User: An exposed methionine, on a helix with charged residues to either side, marks this site on the bifunctional precorrin-2 dehydrogenase/sirohydrochlorin ferrochelatase of Peptostreptococcus porci.

The target sequence is: MFFPMMIDIEQMKVLIVGGGKIAYRKYNNVAMYANNITIVAKSFNESFLKEEFLKDNTDVKLLEKGFELSDLDGYDMVYAATDDRALNMAISEHCHSKKILVNSVDNHENSSFINMG

The starting nanobody is: QVQLQESGGGLVQPGGSLRLSCAASGTISGLKSVGWYRQAPGKERELVASILRSGRLIYAESVEGRFTISRDNVKNTLYLQMNSLKPEDTAMYYCRDYDTDSWGQGTQVTVSS

Modelled complex:
């Protein structure tokens, strides 16, 4: 059951898994509140590669690599934002087992937190 | 690292059955979160079935009721039992280990015209 609260995520280590339109939207939303964001994907949507984005978002870390579940370790908050729902569920299960906060973009039932509004 | 090798593909008539196997090596902790994907010519690779570390089963709607995923951690082998096969099931079938993002080379399944 979700409990509404305001949490300060400025110092949290945030990982976004995925490089498509959904991941881009999640980044722009969370970047207003968090300073330590990494995004991992095999490839990134062109929106991430535009000069204007890169100029305005100098602190984000973009990792172009294959994703392994061990990549989740050490993060405080994870967005499972790939287009593969089985992968998103595997990410969510790993995060739950490690008590890492997880938002699965395709199913709130697999999430330990949701973003309001 | 996990190494994956698929087998059991072949040519079968519509309505027939095949059992795919995926032998895993290189890991001592057994199979945890694993799945089957398929790719038909000219199409994107799609999920077929997964079994997660928790035992949760995920099936594509197009195969639910016809395909059964299972794993045997004594043999470190993932299986896909495919029944009531249709021409649209024709594809290269791949197994995947989610923990390491490892893929097999694939096994071809062809349901005869």
């Amino acid at each position: 059951m979700f409990f509404p609260m305001m949490i300060d995520i400025e110092q949290m280590k945030v990982l976004i898994v995925g490089g498509g339109k959904i991941a881009y939207r999640k980044y722009n939303n969370v970047a207003m509140y968090a300073n330590n964001i990494t995004i991992v994907a095999k490839s990134f949507n062109e929106s991430f590669l535009k000069e204007e984005f890169l100029k305005d978002n100098t602190d984000v870390k973009l990792l172009e690599k294959g994703f392994e579940l061990s990549d989740l370790d050490g993060y405080d908050m994870v967005y499972a934002a790939t287009d593969d729902r089985a992968l998103n569920m595997a990410i969510s299960e790993h995060c739950h087992s490690k008590k890492i906060l997880v938002n699965s973009v395709d199913n709130h039932e697999n999430s330990s937190f949701i973003n309001m509004g | 690292q996990v190494q994956l090798q698929e087998s059991g593909g072949g040519l079968v008539q519509p309505g027939g059955s095949l059992r795919l196997s995926c032998a895993a090596s290189g890991t001592i902790s057994g199979l945890k979160s694993v799945g089957w994907y398929r790719q038909a010519p000219g199409k994107e690779r799609e999920l077929v079935a997964s079994i997660l570390r928790s035992g949760r089963l995920i099936y594509a709607e197009s195969v639910e009721g016809r395909f059964t995923i299972s794993r045997d951690n004594v043999k470190n082998t993932l299986y896909l039992q495919m029944n009531s096969l249709k021409p649209e099931d024709t594809a290269m079938y791949y197994c995947r280990d989610y923990d390491t993002d490892s893929w097999g080379q694939g096994t071809q399944v062809t349901v005869s015209s």

Numbering each chain sequentially, with no antibody scheme, how do they meet?

Reply: The binder's CDR2 covers that methionine, M89, and nearby target residues R85, A86 and E93. CDR3 reaches target K42, L69, L87 and A90, while binder Y37 and R96 hold target D84. Every structure and binding outcome here is computed, not measured.

User: Imagine a candidate differing only by I58D, in CDR2. How does its affinity compare?

Reply: Predicted affinity is higher, making it the current lead. Isoleucine rests against target A86 and M89, whereas aspartate forms a salt bridge with target R85. That charge pairing probably outweighs the lost nonpolar contact.

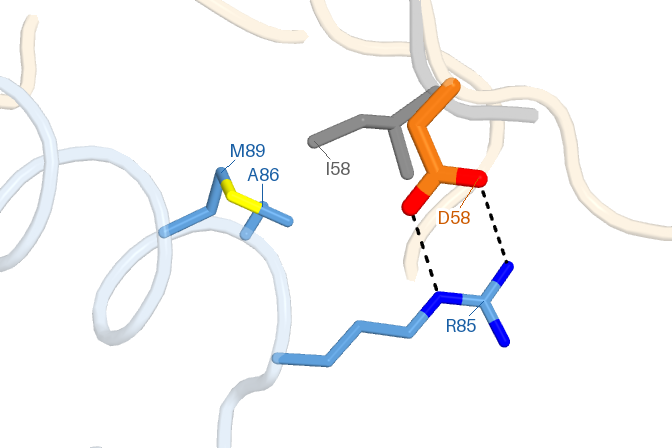
I58D beside target R85, A86 and M89, with the old side chain gray, the new one orange and target residues blue. Throughout, dashed lines are the polar contacts of just the one model drawn; the text counts only contacts that most of the models share.

User: Is binding preserved with D58I and Y59V in CDR2?

Reply: No, it is predicted to fall sharply. Isoleucine returns to target A86 and M89, giving up the salt bridge. Binder Y59 has a backbone hydrogen bond to target R85, which valine only grazes, so both links to that arginine go.

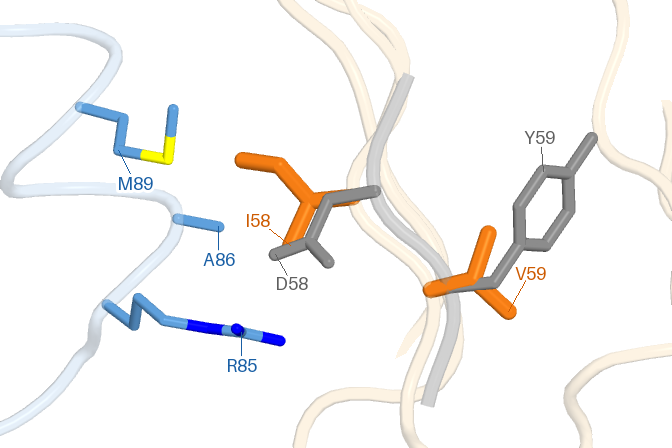
D58I and Y59V with target R85, A86 and M89.

User: Stronger or weaker with S50Y and L52H, both in CDR2?

Reply: Much weaker, by prediction. Binder S50 skims target A86, and L52 lies against target M89, A90 and E93. The candidate has no reliable modelled placement, so crowding by tyrosine and histidine's polarity are only possible causes.

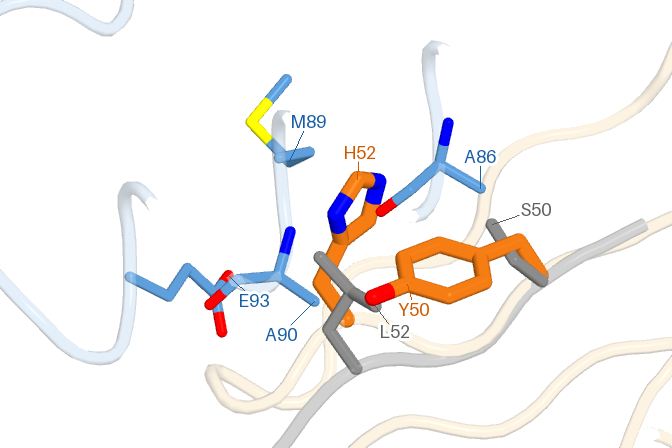
S50Y and L52H overlaid on the earlier pose, with target A86, M89, A90 and E93.

User: Does the CDR2 swap R56L tend to improve or spoil binding?

Reply: It seems to do neither in the predictions, so the current lead stays. Leucine loses arginine's salt bridge to target E93 but still touches M89, suggesting that this bridge is dispensable.

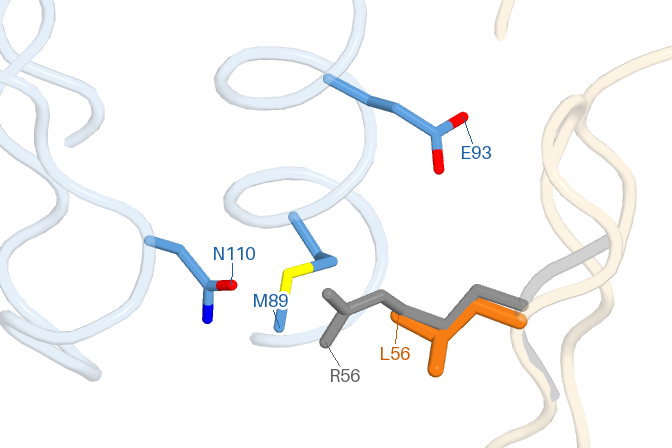
R56L with target M89, E93 and N110.

User: Would Y98K, in CDR3, help or hurt?

Reply: It is predicted to hurt badly. Tyrosine covers target A86, L87 and A90, and the lysine candidate cannot be placed with confidence. A charged tip probably suits that nonpolar patch poorly.

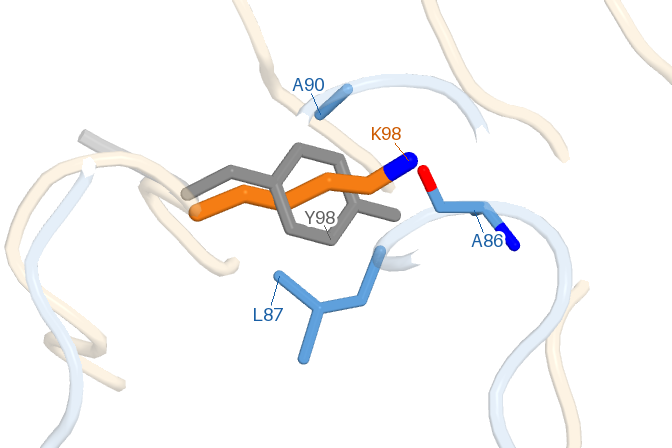
Y98K overlaid on the earlier pose, with target A86, L87 and A90.

User: Say whether D58I with the CDR3 swap D101E raises binding.

Reply: It doesn't; computed binding drops steeply. In the current lead, these aspartates pair with target R85 and K42 respectively. Isoleucine removes one charge and glutamate extends the other's reach, but no dependable structure emerges, and glutamate's own effect is unknown.

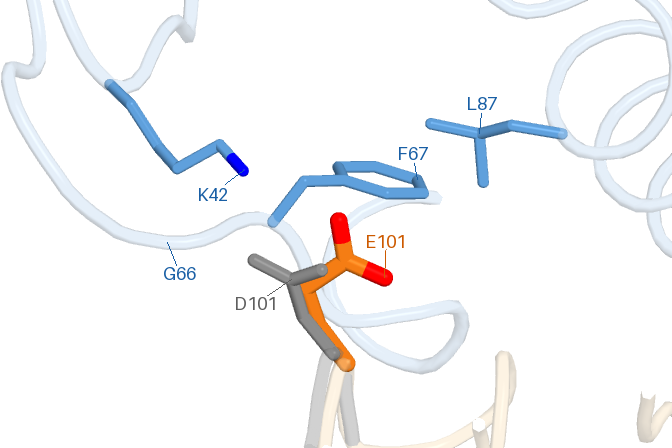
D101E with target K42, G66, F67 and L87.

User: Suppose only L52V and S54L, in CDR2, distinguish a candidate from the current lead. How does affinity compare?

Reply: Expected affinity is far lower. Valine has less reach than leucine toward target M89 and A90, and binder position 54 loses the hydroxyl that bonds to target E93. Either could matter, but the candidate's placement is uncertain.

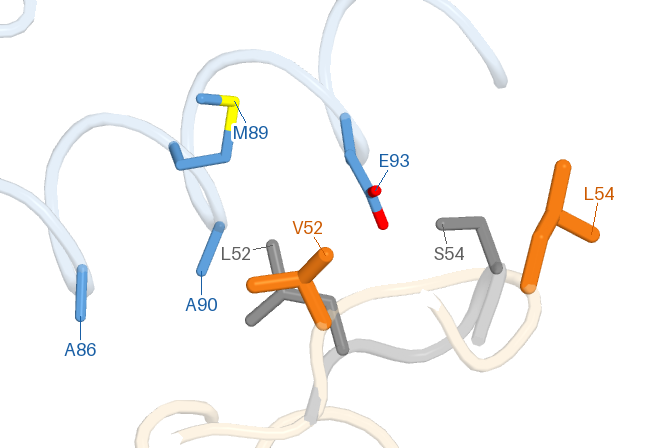
L52V and S54L overlaid on the earlier pose, with target A86, M89, A90 and E93.

User: Is binding preserved with D99L in CDR3?

Reply: No, predicted binding is greatly reduced. The backbone hydrogen bond to target L69 survives, and CDR3 even gains contacts with target L69 and F67. Binder R56 loses its seemingly dispensable salt bridge, so the contacts don't explain the drop.

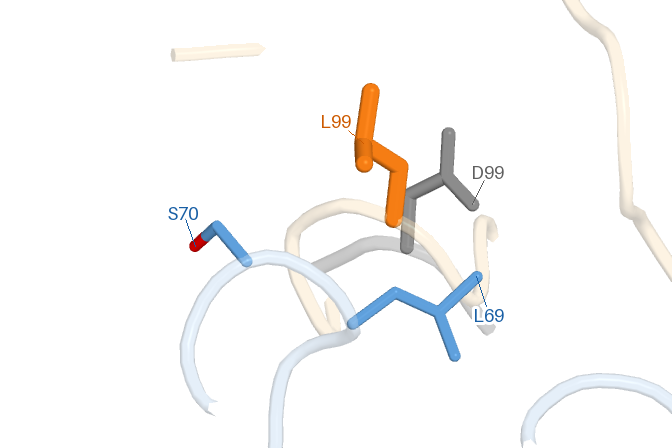
D99L with target L69 and S70.

User: Pick the word for L52F with D99E: stronger or weaker?

Reply: Stronger, as modelled, and this becomes the current lead. Phenylalanine keeps leucine's contacts with target M89, A90 and E93 and adds A86. Glutamate retains the backbone bond to target L69 and also leans against it. Fuller packing may explain the gain, though neither swap can be credited alone.

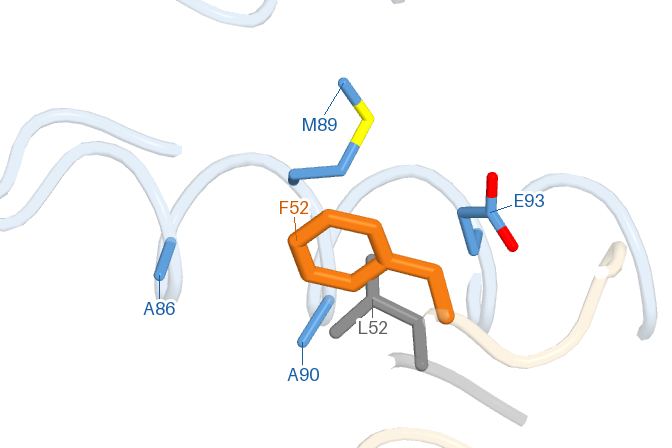
L52F with target A86, M89, A90 and E93.

User: Do F52Y and D58R together improve or spoil binding?

Reply: They are predicted to spoil it severely. Arginine puts a positive charge where aspartate pairs with target R85, and tyrosine adds a hydroxyl to the ring covering the helix. Repulsion is plausible, but there is no trustworthy structure to confirm it.

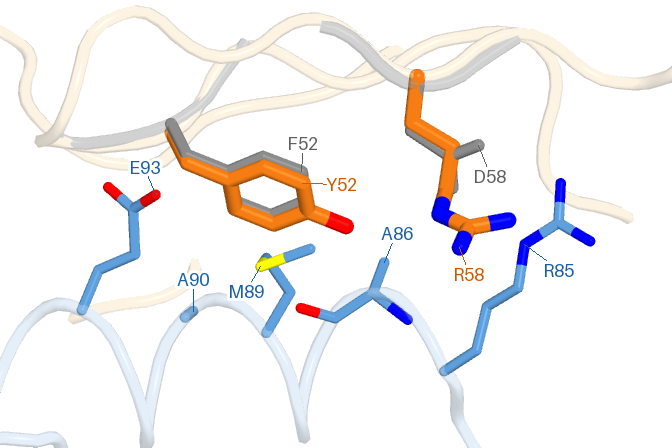
F52Y and D58R overlaid on the earlier pose, with target R85, A86, M89, A90 and E93.

User: Would S54Y with D101M help or hurt?

Reply: Hurt, by a wide computed margin. Tyrosine loses serine's hydrogen bonds to target E93 and hardly meets the surface. Methionine trades the salt bridge with target K42 for contact with L87. Losing either polar anchor could be responsible.

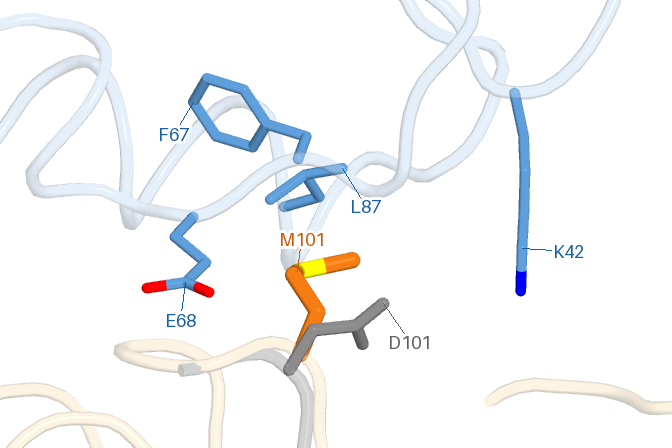
D101M with target K42, F67, E68 and L87.

User: Does R56N raise binding?

Reply: It doesn't; predicted binding is flat, and arginine stays. Asparagine still lies against target M89, while its hydrogen bond goes to target E93 instead of N110. This position appears tolerant.

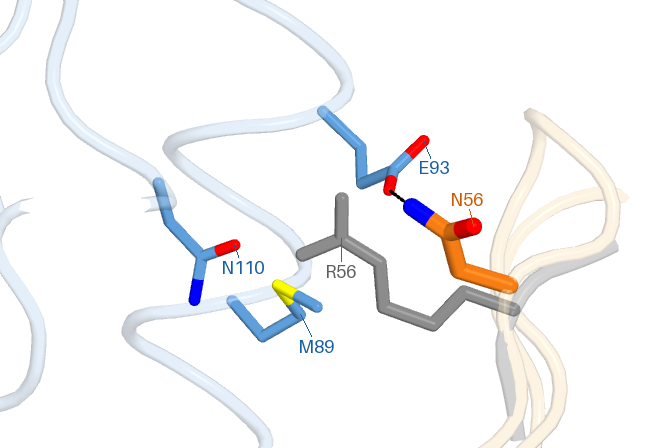
R56N with target M89, E93 and N110.

User: Picture the current lead with S33W in CDR1, plus F52I. How does affinity compare?

Reply: Modelled affinity is much lower. Serine touches target A90, while tryptophan also reaches L69 and H94 and bonds to E93. Isoleucine, however, loses phenylalanine's hold on target A86 and A90. Added contacts need not mean a better fit, though the two effects can't be separated.

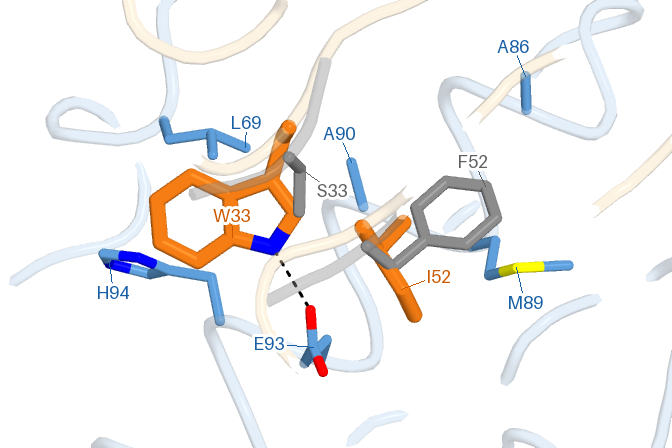
S33W and F52I with target L69, A86, M89, A90, E93 and H94.

User: Is binding preserved with Y98L?

Reply: Yes, essentially, in the predictions, though the current lead keeps tyrosine. Leucine covers the same target A86 and A90, plus L87. Given lysine's result, nonpolar bulk seems to matter more here than an aromatic ring.

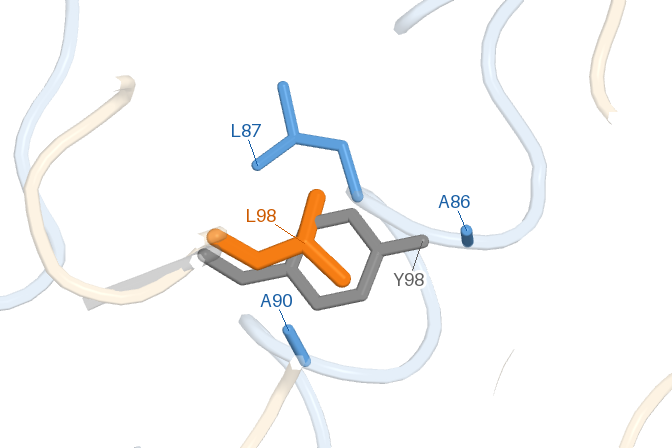
Y98L with target A86, L87 and A90.

User: Stronger or weaker with S54P and R56K?

Reply: Weaker, by prediction. Lysine keeps arginine's contacts with target M89 and N110. Proline, lacking a hydroxyl and a backbone NH, loses serine's bonds to target E93 and makes no lasting contact. That makes it the likelier cause, though it isn't tested alone.

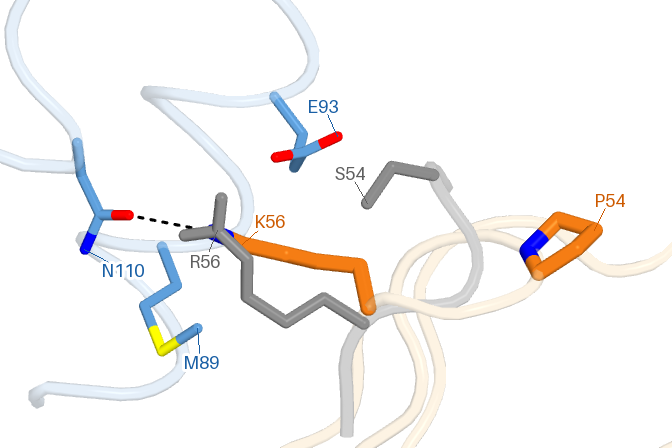
S54P and R56K with target M89, E93 and N110.

User: Does D58T with Y98Q tend to improve or spoil binding?

Reply: It spoils predicted binding greatly. Threonine lacks aspartate's charge for target R85, and glutamine brings a polar amide where tyrosine covers target A86 and A90. Both are plausible mismatches, although the modelled arrangement is unreliable.

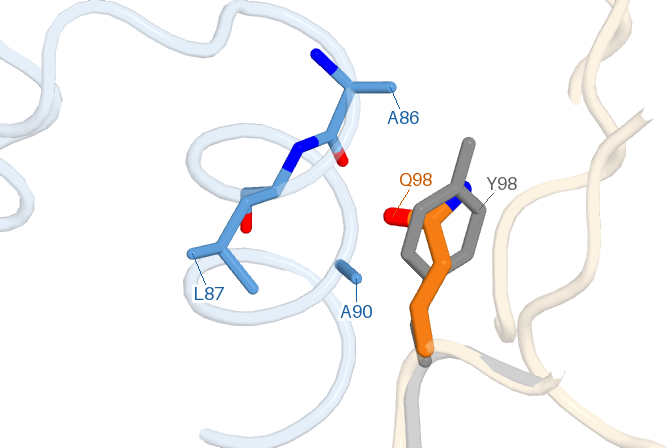
Y98Q overlaid on the earlier pose, with target A86, L87 and A90.

User: Would R53Y, in CDR2, help or hurt?

Reply: Neither, really, as computed, so the current lead stands. Arginine touches target E93 and S97 and hydrogen-bonds to the latter. Tyrosine instead bonds to E93 through its backbone, apparently an even trade.

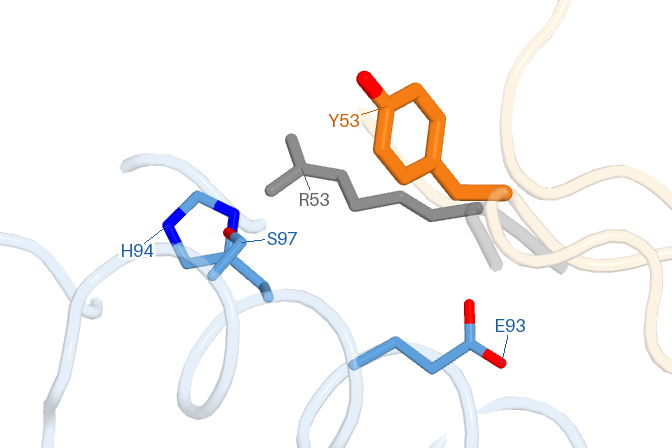
R53Y with target E93, H94 and S97.

User: Say whether S50A with R53Y raises binding.

Reply: It does in the predictions, and both swaps join the current lead. Tyrosine again makes its backbone bond to target E93, while alanine, like serine, only brushes target A86. Binder Y37 and D58 gain packing against target D84 and R85 respectively. Since R53Y alone is neutral, S50A seems to make the difference, at least alongside tyrosine, though its own contacts don't show why.

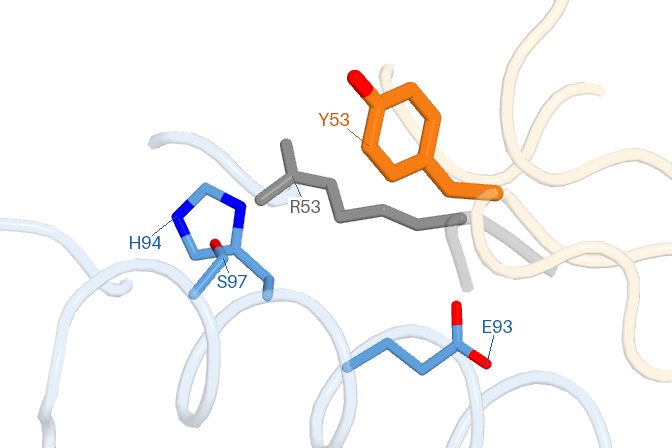
R53Y beside target E93, H94 and S97.

User: Imagine changing only F52L and S54L. How does affinity compare?

Reply: Predicted affinity is far lower. Binder position 52 lets go of target A86, and position 54 loses its hydrogen bonds to target E93. Both losses may contribute.

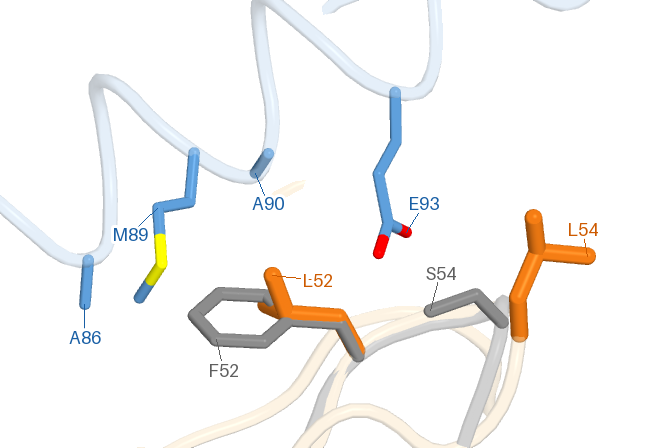
F52L and S54L with target A86, M89, A90 and E93.

User: Which candidate is best overall?

Reply: The one carrying S50A, L52F, R53Y, I58D and D99E. It is predicted to bind far better than the starting nanobody, with a confidently modelled interface.

Its sequence is: QVQLQESGGGLVQPGGSLRLSCAASGTISGLKSVGWYRQAPGKERELVAAIFYSGRLDYAESVEGRFTISRDNVKNTLYLQMNSLKPEDTAMYYCRDYETDSWGQGTQVTVSS

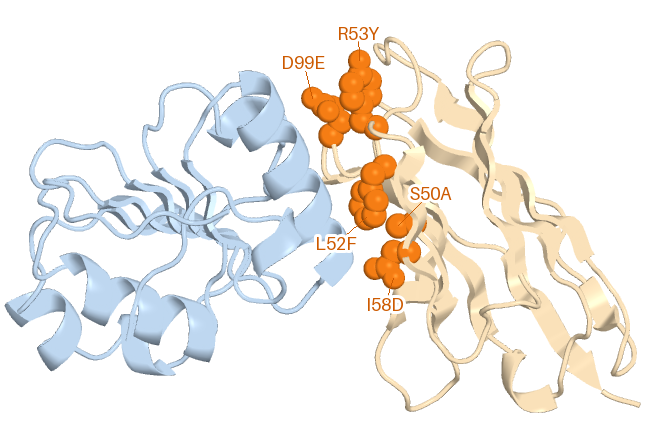
The whole final complex, with the target pale blue, the binder pale orange and side chains that differ from the start as orange spheres.

User: What does this target want from a binder?

Reply: The predictions favor a nonpolar center ringed by polar anchors. At the center, binder F52 covers target A86, M89 and A90, with tyrosine or leucine at binder position 98 alongside.

Around it, they favor aspartate at binder position 58 for target R85, serine at 54 for target E93, and aspartate at 101 for target K42, although the last two rest on paired swaps. Binder Y37 and R96 hold target D84 but are untested. An acidic residue at binder position 99, whose backbone bonds to target L69, fares better than leucine. A small residue appears to suit binder position 50, while 53 and 56 allow some variety.

On the binder, the predictions argue against lysine at 98 and against giving up the negative charge at 58. Paired swaps also counsel against replacing S54, shrinking F52 or making it more polar, and adding large rings at 33 or 50.